Interviewer: The binder covers a patch of helices and loops on a lysozyme from Alphaproteobacteria.

The target sequence is: MVSLACIELVKKFEGCRLESYRCPANVPTVGWGHTGREVHDGLEISQAQADAWLMEDLLEAEKDVRFLVGKHPVSENQMSALTSFQFNTGKLAGSTLLRKVCEGDFDGASNEFSRWVHASGKVLPGLVRRRAAEAELFESEDV

The starting minibinder, 63 residues long, is: SNRYVFRLLSKIFGNVEDIKLTKEEKKALLRQFEKYLKSGDSPEDDRKNWAKQYEKLKKELEQ

Backbone model:
Amino acid sequence: MVSLACIELVKKFEGCRLESYRCPANVPTVGWGHTGREVHDGLEISQAQADAWLMEDLLEAEKDVRFLVGKHPVSENQMSALTSFQFNTGKLAGSTLLRKVCEGDFDGASNEFSRWVHASGKVLPGLVRRRAAEAELFESEDV
Amino acid sequence: SNRYVFRLLSKIFGNVEDIKLTKEEKKALLRQFEKYLKSGDSPEDDRKNWAKQYEKLKKELEQ
Repeated sequence: MVSLACIELVKKFEGCRLESYRCPANVPTVGWGHTGREVHDGLEISQAQADAWLMEDLLEAEKDVRFLVGKHPVSENQMSALTSFQFNTGKLAGSTLLRKVCEGDFDGASNEFSRWVHASGKVLPGLVRRRAAEAELFESEDV
Repeated sequence: SNRYVFRLLSKIFGNVEDIKLTKEEKKALLRQFEKYLKSGDSPEDDRKNWAKQYEKLKKELEQ
């Protein structure tokens, strides 16, 4: 089950729109950053549908992270941070971030988040803030 | 997302034992590598790692 910390972090940095729009990469997008074949120009959805798609997308991202991490131990907060990262970037596979997690180098892994701040070749201040929040969660102790 | 291709990517980068891929799986992977390398959004060392694996896969497909 996806943690509340992950859900709240993603909602903080994803806007929710109930009418589809095109993201900067010209992809039809709706809800909490949801994309896919079902998303076409002019699509309107309810808040309940937006929330349901967020949960589906986060569950998919978490399953991907669990697969990539395999048997290597990570904390619940580390899983949540990596899930948020995978949800947003889709590029955890083959990353130095993942390699350091799998080596148990958690300080090194935490430092990798801040390197993932580009979209369409440009540094985005929103991504800088988002990566900092993910690194903070990754470093935090479970309560 | 394409979870099947994603699973293949993790095996390639995991440096785990010999990976037995069909010709179609290799083609799907090559398309993903090309998309990744074209974007330019990943850190330079991560892009170099992806490029290294891309060239290895291309060479295998040609044999």

What does that surface offer?

Designer: A mix of charged and nonpolar side chains and exposed backbone. Binder helix 1 lies across target K63, D64, F67 and L68, and helix 2 meets target K91. The following loop and helix 3 reach target G94 to T96 and the stretch from R115 to G121. All structures and substitution effects here are computational predictions, not measurements.

Interviewer: What happens in the first trial, D45Y+D46E?

Designer: The modelled interaction gets far weaker. In helix 3, D45 forms a salt bridge with target R115, and D46 hydrogen-bonds to the side chain and backbone of target T96. Losing one charge and lengthening the other side chain may disrupt this arrangement, but the variant cannot be placed reliably. The starting design remains the incumbent, the best so far.

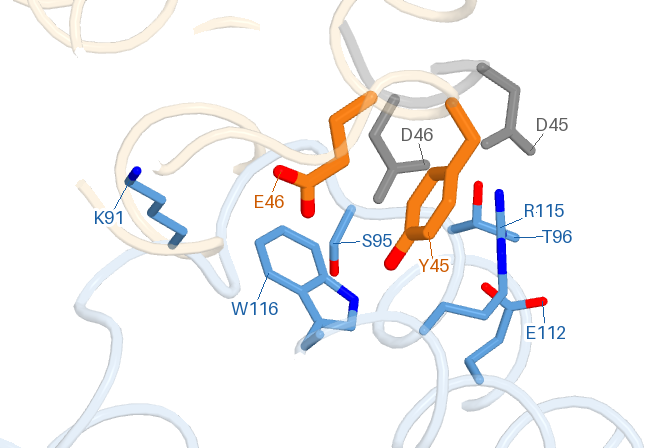
D45Y+D46E is laid onto the earlier pose, with old side chains gray, new ones orange and target residues, including T96 and R115, blue. These views use one predicted model apiece and draw its polar contacts as dashes; the description keeps to bonds found in a majority of the models.

Interviewer: And S10A+G14H?

Designer: The modelled interface improves, making this the incumbent. In helix 1, S10 touches target F67 and L68, whereas alanine touches only F67. H14 reaches target L98, where glycine has no steady partner, although binder N49 loses a hydrogen bond to the target backbone. The new contact or better helix formation could be responsible.

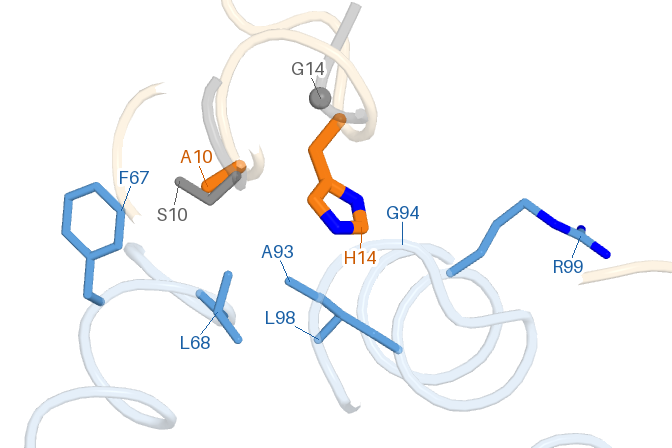
S10A+G14H is shown with target F67, L68 and L98.

Interviewer: How does D41N+D46E fare?

Designer: It makes the modelled interaction much weaker. Loop residue D41 rests against target H118 and A119 and hydrogen-bonds to the backbone of S120 and G121; asparagine keeps only the S120 bond. E46 retains the bonds to target T96 and gains a salt bridge with R115, but approaches the target's negative E112. Repulsion or the lost loop contacts may outweigh that gain.

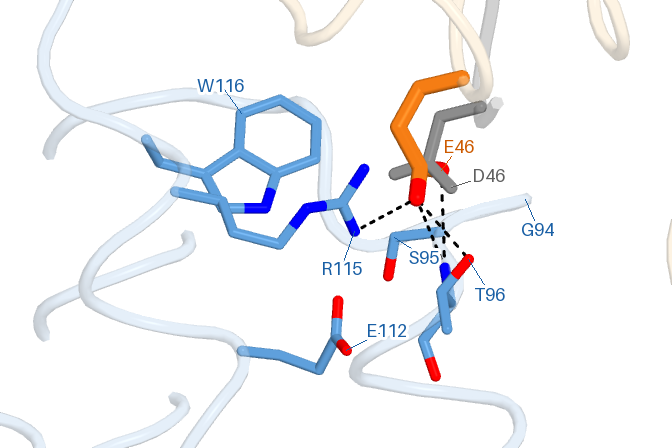
D46E appears among target T96, E112, R115 and W116.

Interviewer: What about H14M+Y36D?

Designer: The modelled interface deteriorates. Position 14 moves from target L98 to L68, and in helix 2, D36 replaces aromatic packing against target K91 with a salt bridge. The binder shifts, and its R3 loses a salt bridge to target D64, so one charge pair is gained while another disappears.

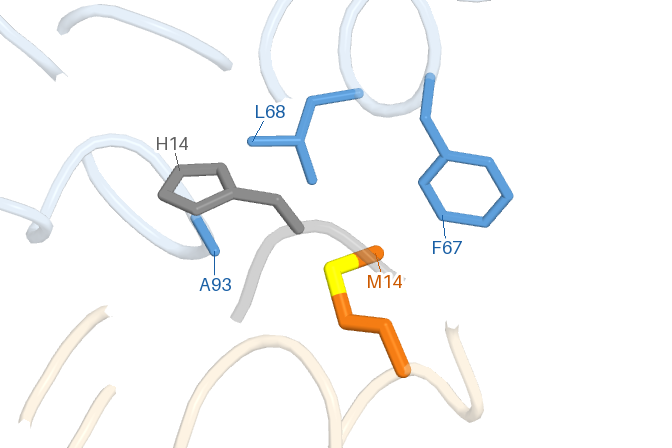
H14M is shown near target F67 and L68, with the old binder laid onto the new pose.

Interviewer: What comes of F13W+S39P?

Designer: A weaker modelled interaction. Tryptophan lies against target G94 just as phenylalanine does. Proline removes the hydrogen bond from S39 to target K91 and may strain the end of helix 2, though the larger ring could also contribute.

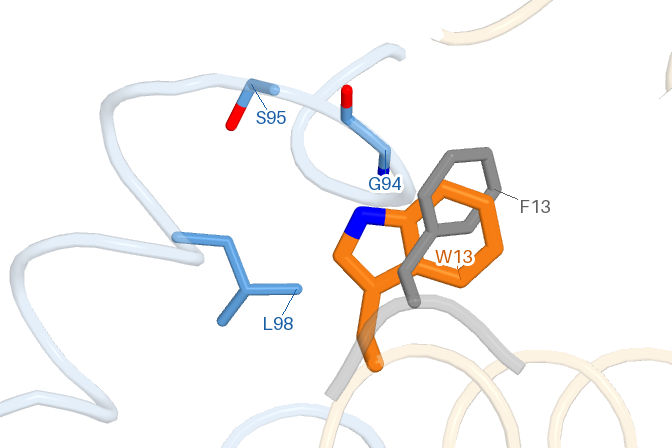
F13W is shown by target G94, S95 and L98, with the old binder laid onto the new pose.

Interviewer: And R7Q?

Designer: The modelled interaction gets stronger, and Q7 joins the incumbent. Both side chains lean on target F67, so the contacts don't explain the gain. Shedding a positive charge from helix 1 is one possible reason.

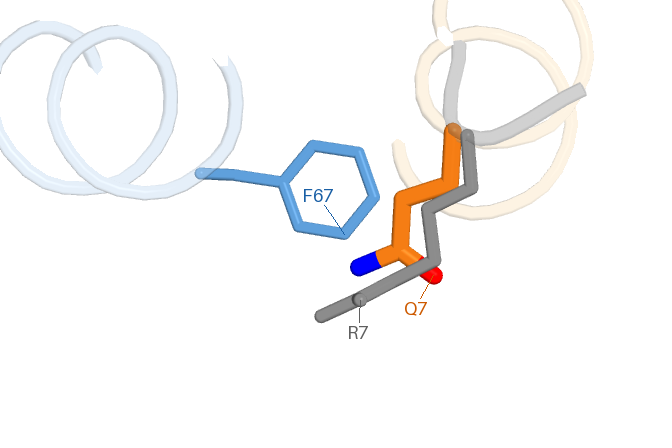
R7Q is shown beside target F67.

Interviewer: What does Q7K+Y36F do?

Designer: The modelled interface deteriorates sharply. Lysine restores the positive charge and loses glutamine's contact with target F67, while binder F6 parts from target L68. F36 still meets target K91 but lacks tyrosine's hydroxyl. Either substitution could be costly.

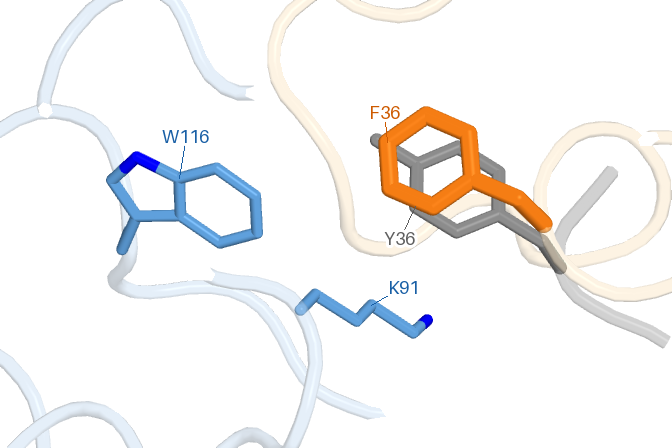
Y36F appears with target K91 and W116.

Interviewer: How about R3W+D41G?

Designer: The modelled interface improves, and both substitutions are carried forward. R3 forms salt bridges with target E60 and D64 but sits near the positive K63. Tryptophan gives up those bridges and lies against target K63 and F67, plausibly relieving repulsion while covering nonpolar surface.

G41 loses aspartate's hydrogen bonds and only grazes the target, yet the neighbouring G40 backbone now bonds to target K91, perhaps because glycine lets the loop adjust. Binder W50 also switches its hydrogen bond from the backbone of target G94 to that of A93. This trial cannot divide the credit.

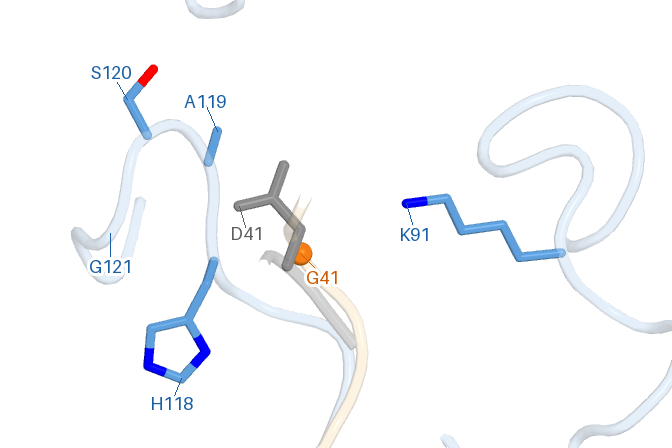
D41G is shown with target K91 and H118 through G121.

Interviewer: What follows from W3R+F6L?

Designer: The modelled interaction weakens. Arginine regains the salt bridges to target E60 and D64 but loses tryptophan's contact with F67. Leucine touches target D64, F67 and L68, as phenylalanine does. This patch may suit broad rings better than charge pairs or a smaller, branched side chain.

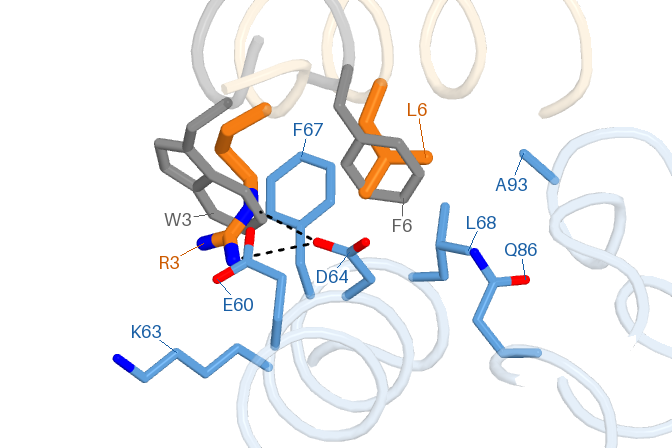
W3R+F6L is shown with target E60, K63, D64, F67 and L68.

Interviewer: And Q7H+G41A?

Designer: Here the modelled interface deteriorates. Histidine keeps glutamine's contact with target F67. Alanine settles against target K91, which glycine only brushes, but binder S39 and G40 both lose their hydrogen bonds to that lysine. The added methyl may disturb the loop.

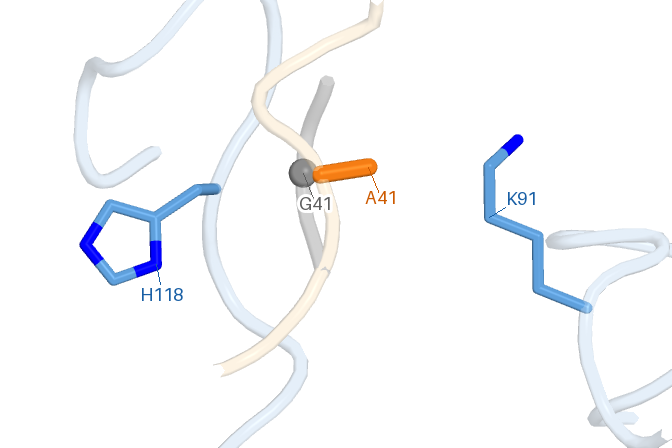
G41A appears near target K91 and H118.

Interviewer: What about D18K+Y36F?

Designer: That pair gives a weaker modelled interaction. Loop position 18 has no lasting target contact with either charge, and F36 still rests on target K91. The contacts offer no clear explanation, although a second setback involving Y36F suggests the hydroxyl matters.

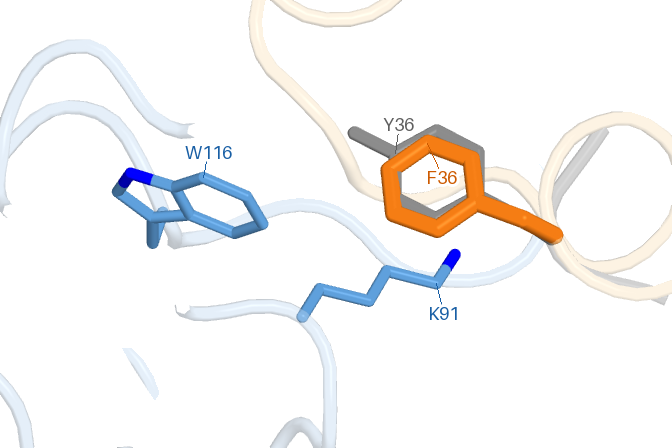
Y36F is drawn beside target K91 and W116.

Interviewer: How does A10R do?

Designer: The modelled interface deteriorates. Arginine touches target F67 as alanine does, and binder L9 and H14 gain contacts, but W50 loses its hydrogen bond to target A93. A long, charged side chain may fit less well here than a compact one.

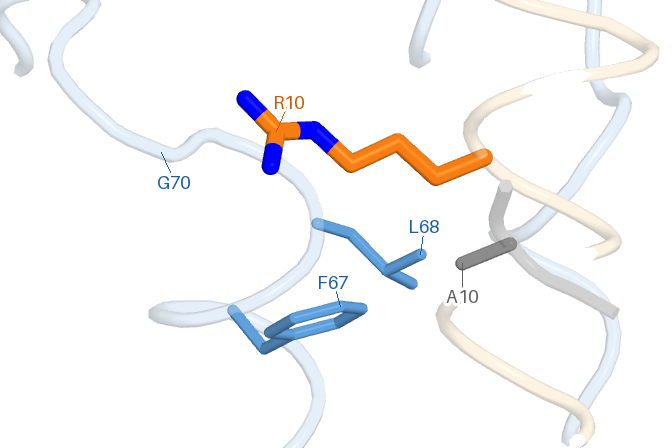
A10R is shown with target F67, L68 and G70.

Interviewer: And F6L+Y36F?

Designer: The modelled interaction becomes far weaker. L6 keeps the same target neighbours and F36 stays against target K91, but binder W50 loses its bond to target A93. New hydrogen bonds from binder S1 to target E60 and D64 apparently fail to compensate. Keeping the same neighbours need not mean keeping the same fit.

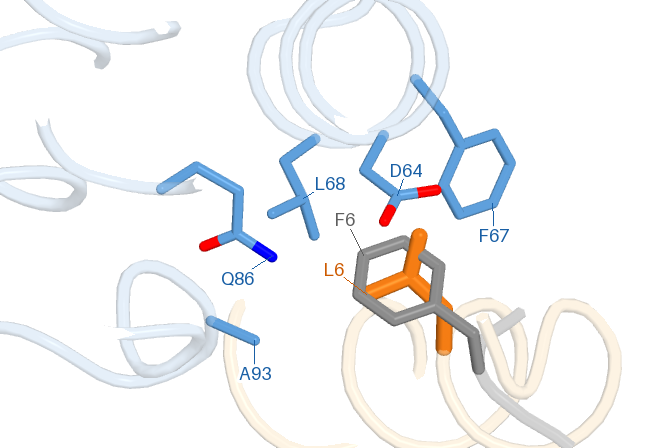
F6L appears among target D64, F67, L68 and A93.

Interviewer: What happens with F6Y?

Designer: It weakens the modelled interaction. Tyrosine stays against target D64, reaches A93 and hydrogen-bonds to Q86, but leaves F67 and L68. Satisfying the hydroxyl seems to draw the ring away from more valuable nonpolar packing.

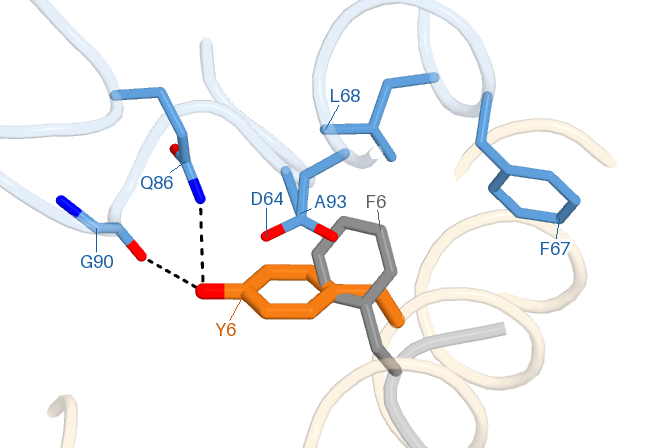
F6Y is shown with target D64, F67, L68, Q86 and A93.

Interviewer: What about W3R+Y4M?

Designer: The modelled interface deteriorates. Binder position 4 has no steady partner before or after. R3 exchanges tryptophan's contact with target F67 for a salt bridge to D64, and brings positive charge near K63. That makes the loss of tryptophan the likelier cause.

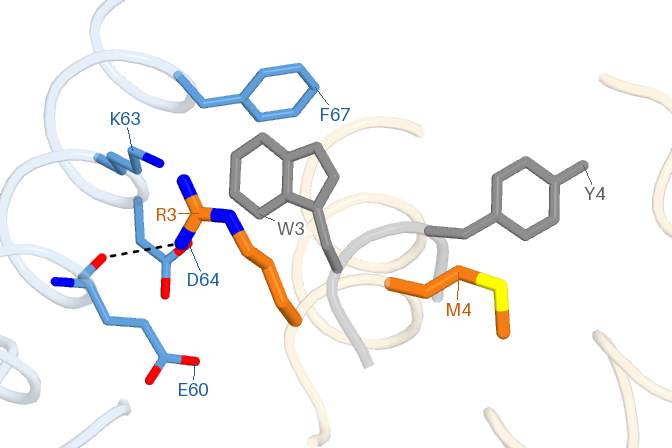
W3R+Y4M appears with target E60, K63, D64 and F67.

Interviewer: And F6L+W50V?

Designer: The result is a much weaker modelled interaction. Leucine again keeps phenylalanine's neighbours. In helix 3, W50 rests on target A93 and hydrogen-bonds to its backbone; valine, shorter and lacking the ring NH, does neither. That loss probably adds to any cost of F6L.

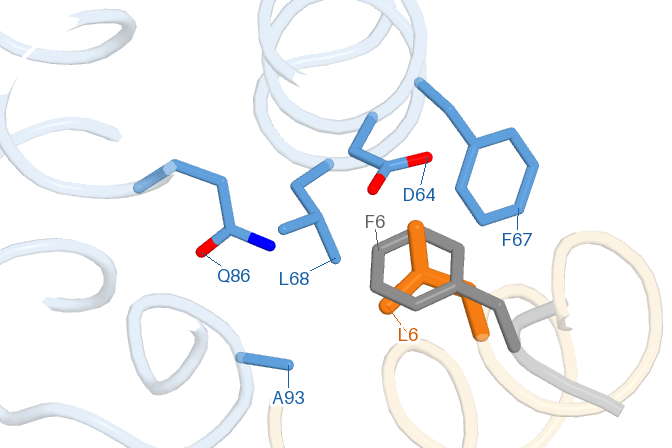
F6L is drawn with target D64, F67, L68 and A93.

Interviewer: How does Q7Y+P43Q turn out?

Designer: The modelled interface deteriorates severely. In the incumbent, Q7 touches target F67, and P43 nestles against target R115 and W116. Proline's rigidity may shape the binder loop, but the variant's placement is too uncertain to describe its contacts or blame either substitution.

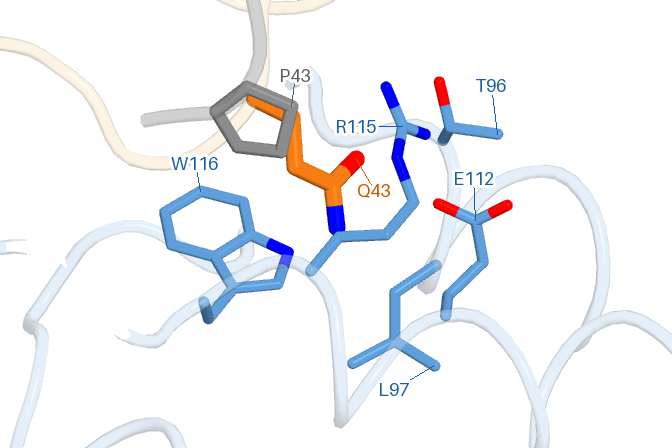
P43Q is laid onto the earlier pose near target R115 and W116.

Interviewer: What does F6L+P43L give?

Designer: The modelled interaction gets weaker. L43 keeps proline's contacts with target R115 and W116, but binder S42 parts from W116. Both L6 and A10 lose touch with target F67. A looser loop, poorer helix 1 packing or both could account for it.

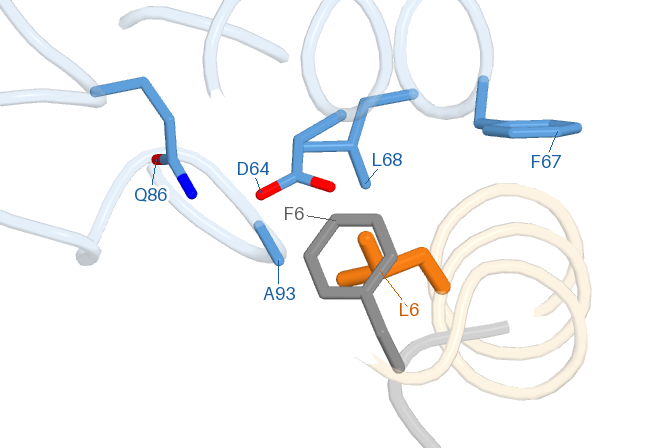
F6L is shown near target D64, F67 and L68.

Interviewer: And Y36W+D45W?

Designer: The modelled interface deteriorates greatly. W36 extends tyrosine's contact with target K91 to A93 and G94. W45 touches target R115 and hydrogen-bonds to E112, but aspartate's salt bridge is gone. Binder D46 now lies near the like charge of target E112, and W50 loses its bond to target A93. The extra bulk seems a poor exchange for those polar contacts.

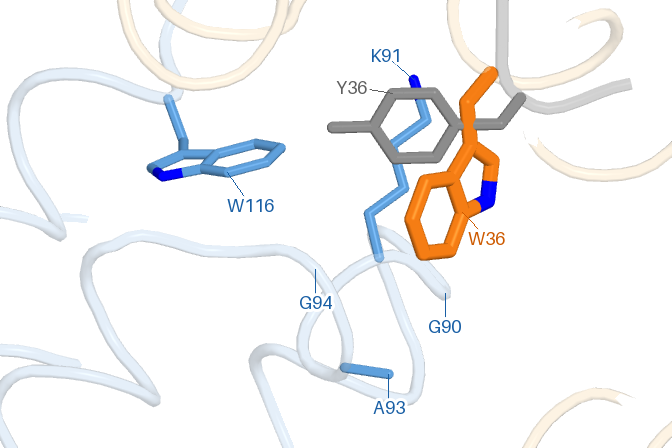
Y36W appears with target K91, A93, G94 and W116.

Interviewer: Which design is best overall?

Designer: The incumbent from the eighth trial, carrying R3W+R7Q+S10A+G14H+D41G. Its modelled interaction is far stronger than the starting design's, and its interface is confidently predicted.

Its sequence is: SNWYVFQLLAKIFHNVEDIKLTKEEKKALLRQFEKYLKSGGSPEDDRKNWAKQYEKLKKELEQ

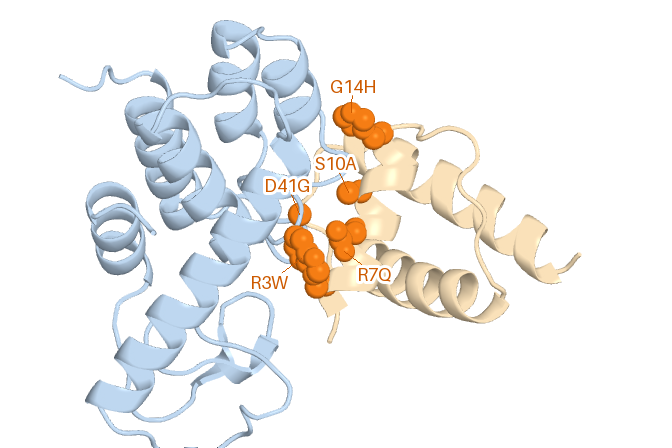
The whole final complex shows the target in pale blue and the binder in pale orange, with substituted side chains as orange spheres.

Interviewer: What does this target want from a binder?

Designer: The predictions favor an uncharged helix 1 face around target F67: aromatic W3 and F6, neutral Q7 and small A10, with F13 resting on target G94. At target K91, they favor packing by Y36 and hydrogen bonds from S39 and the G40 backbone, with glycine at 41. Further along, they favor P43 against target R115 and W116, D45 paired with R115, the short D46 bonded to target T96, and W50 bonded to the backbone of target A93.

They disfavor positive charge at binder positions 3, 7 and 10, tyrosine or leucine at 6, and replacing Y36, P43, W50 or the aspartates at 45 and 46. The evidence is cleanest for R7Q, A10R and F6Y, each tried alone; the other preferences rest on paired substitutions. A new salt bridge or hydrogen bond often fails to help the modelled interface when existing packing is lost with it.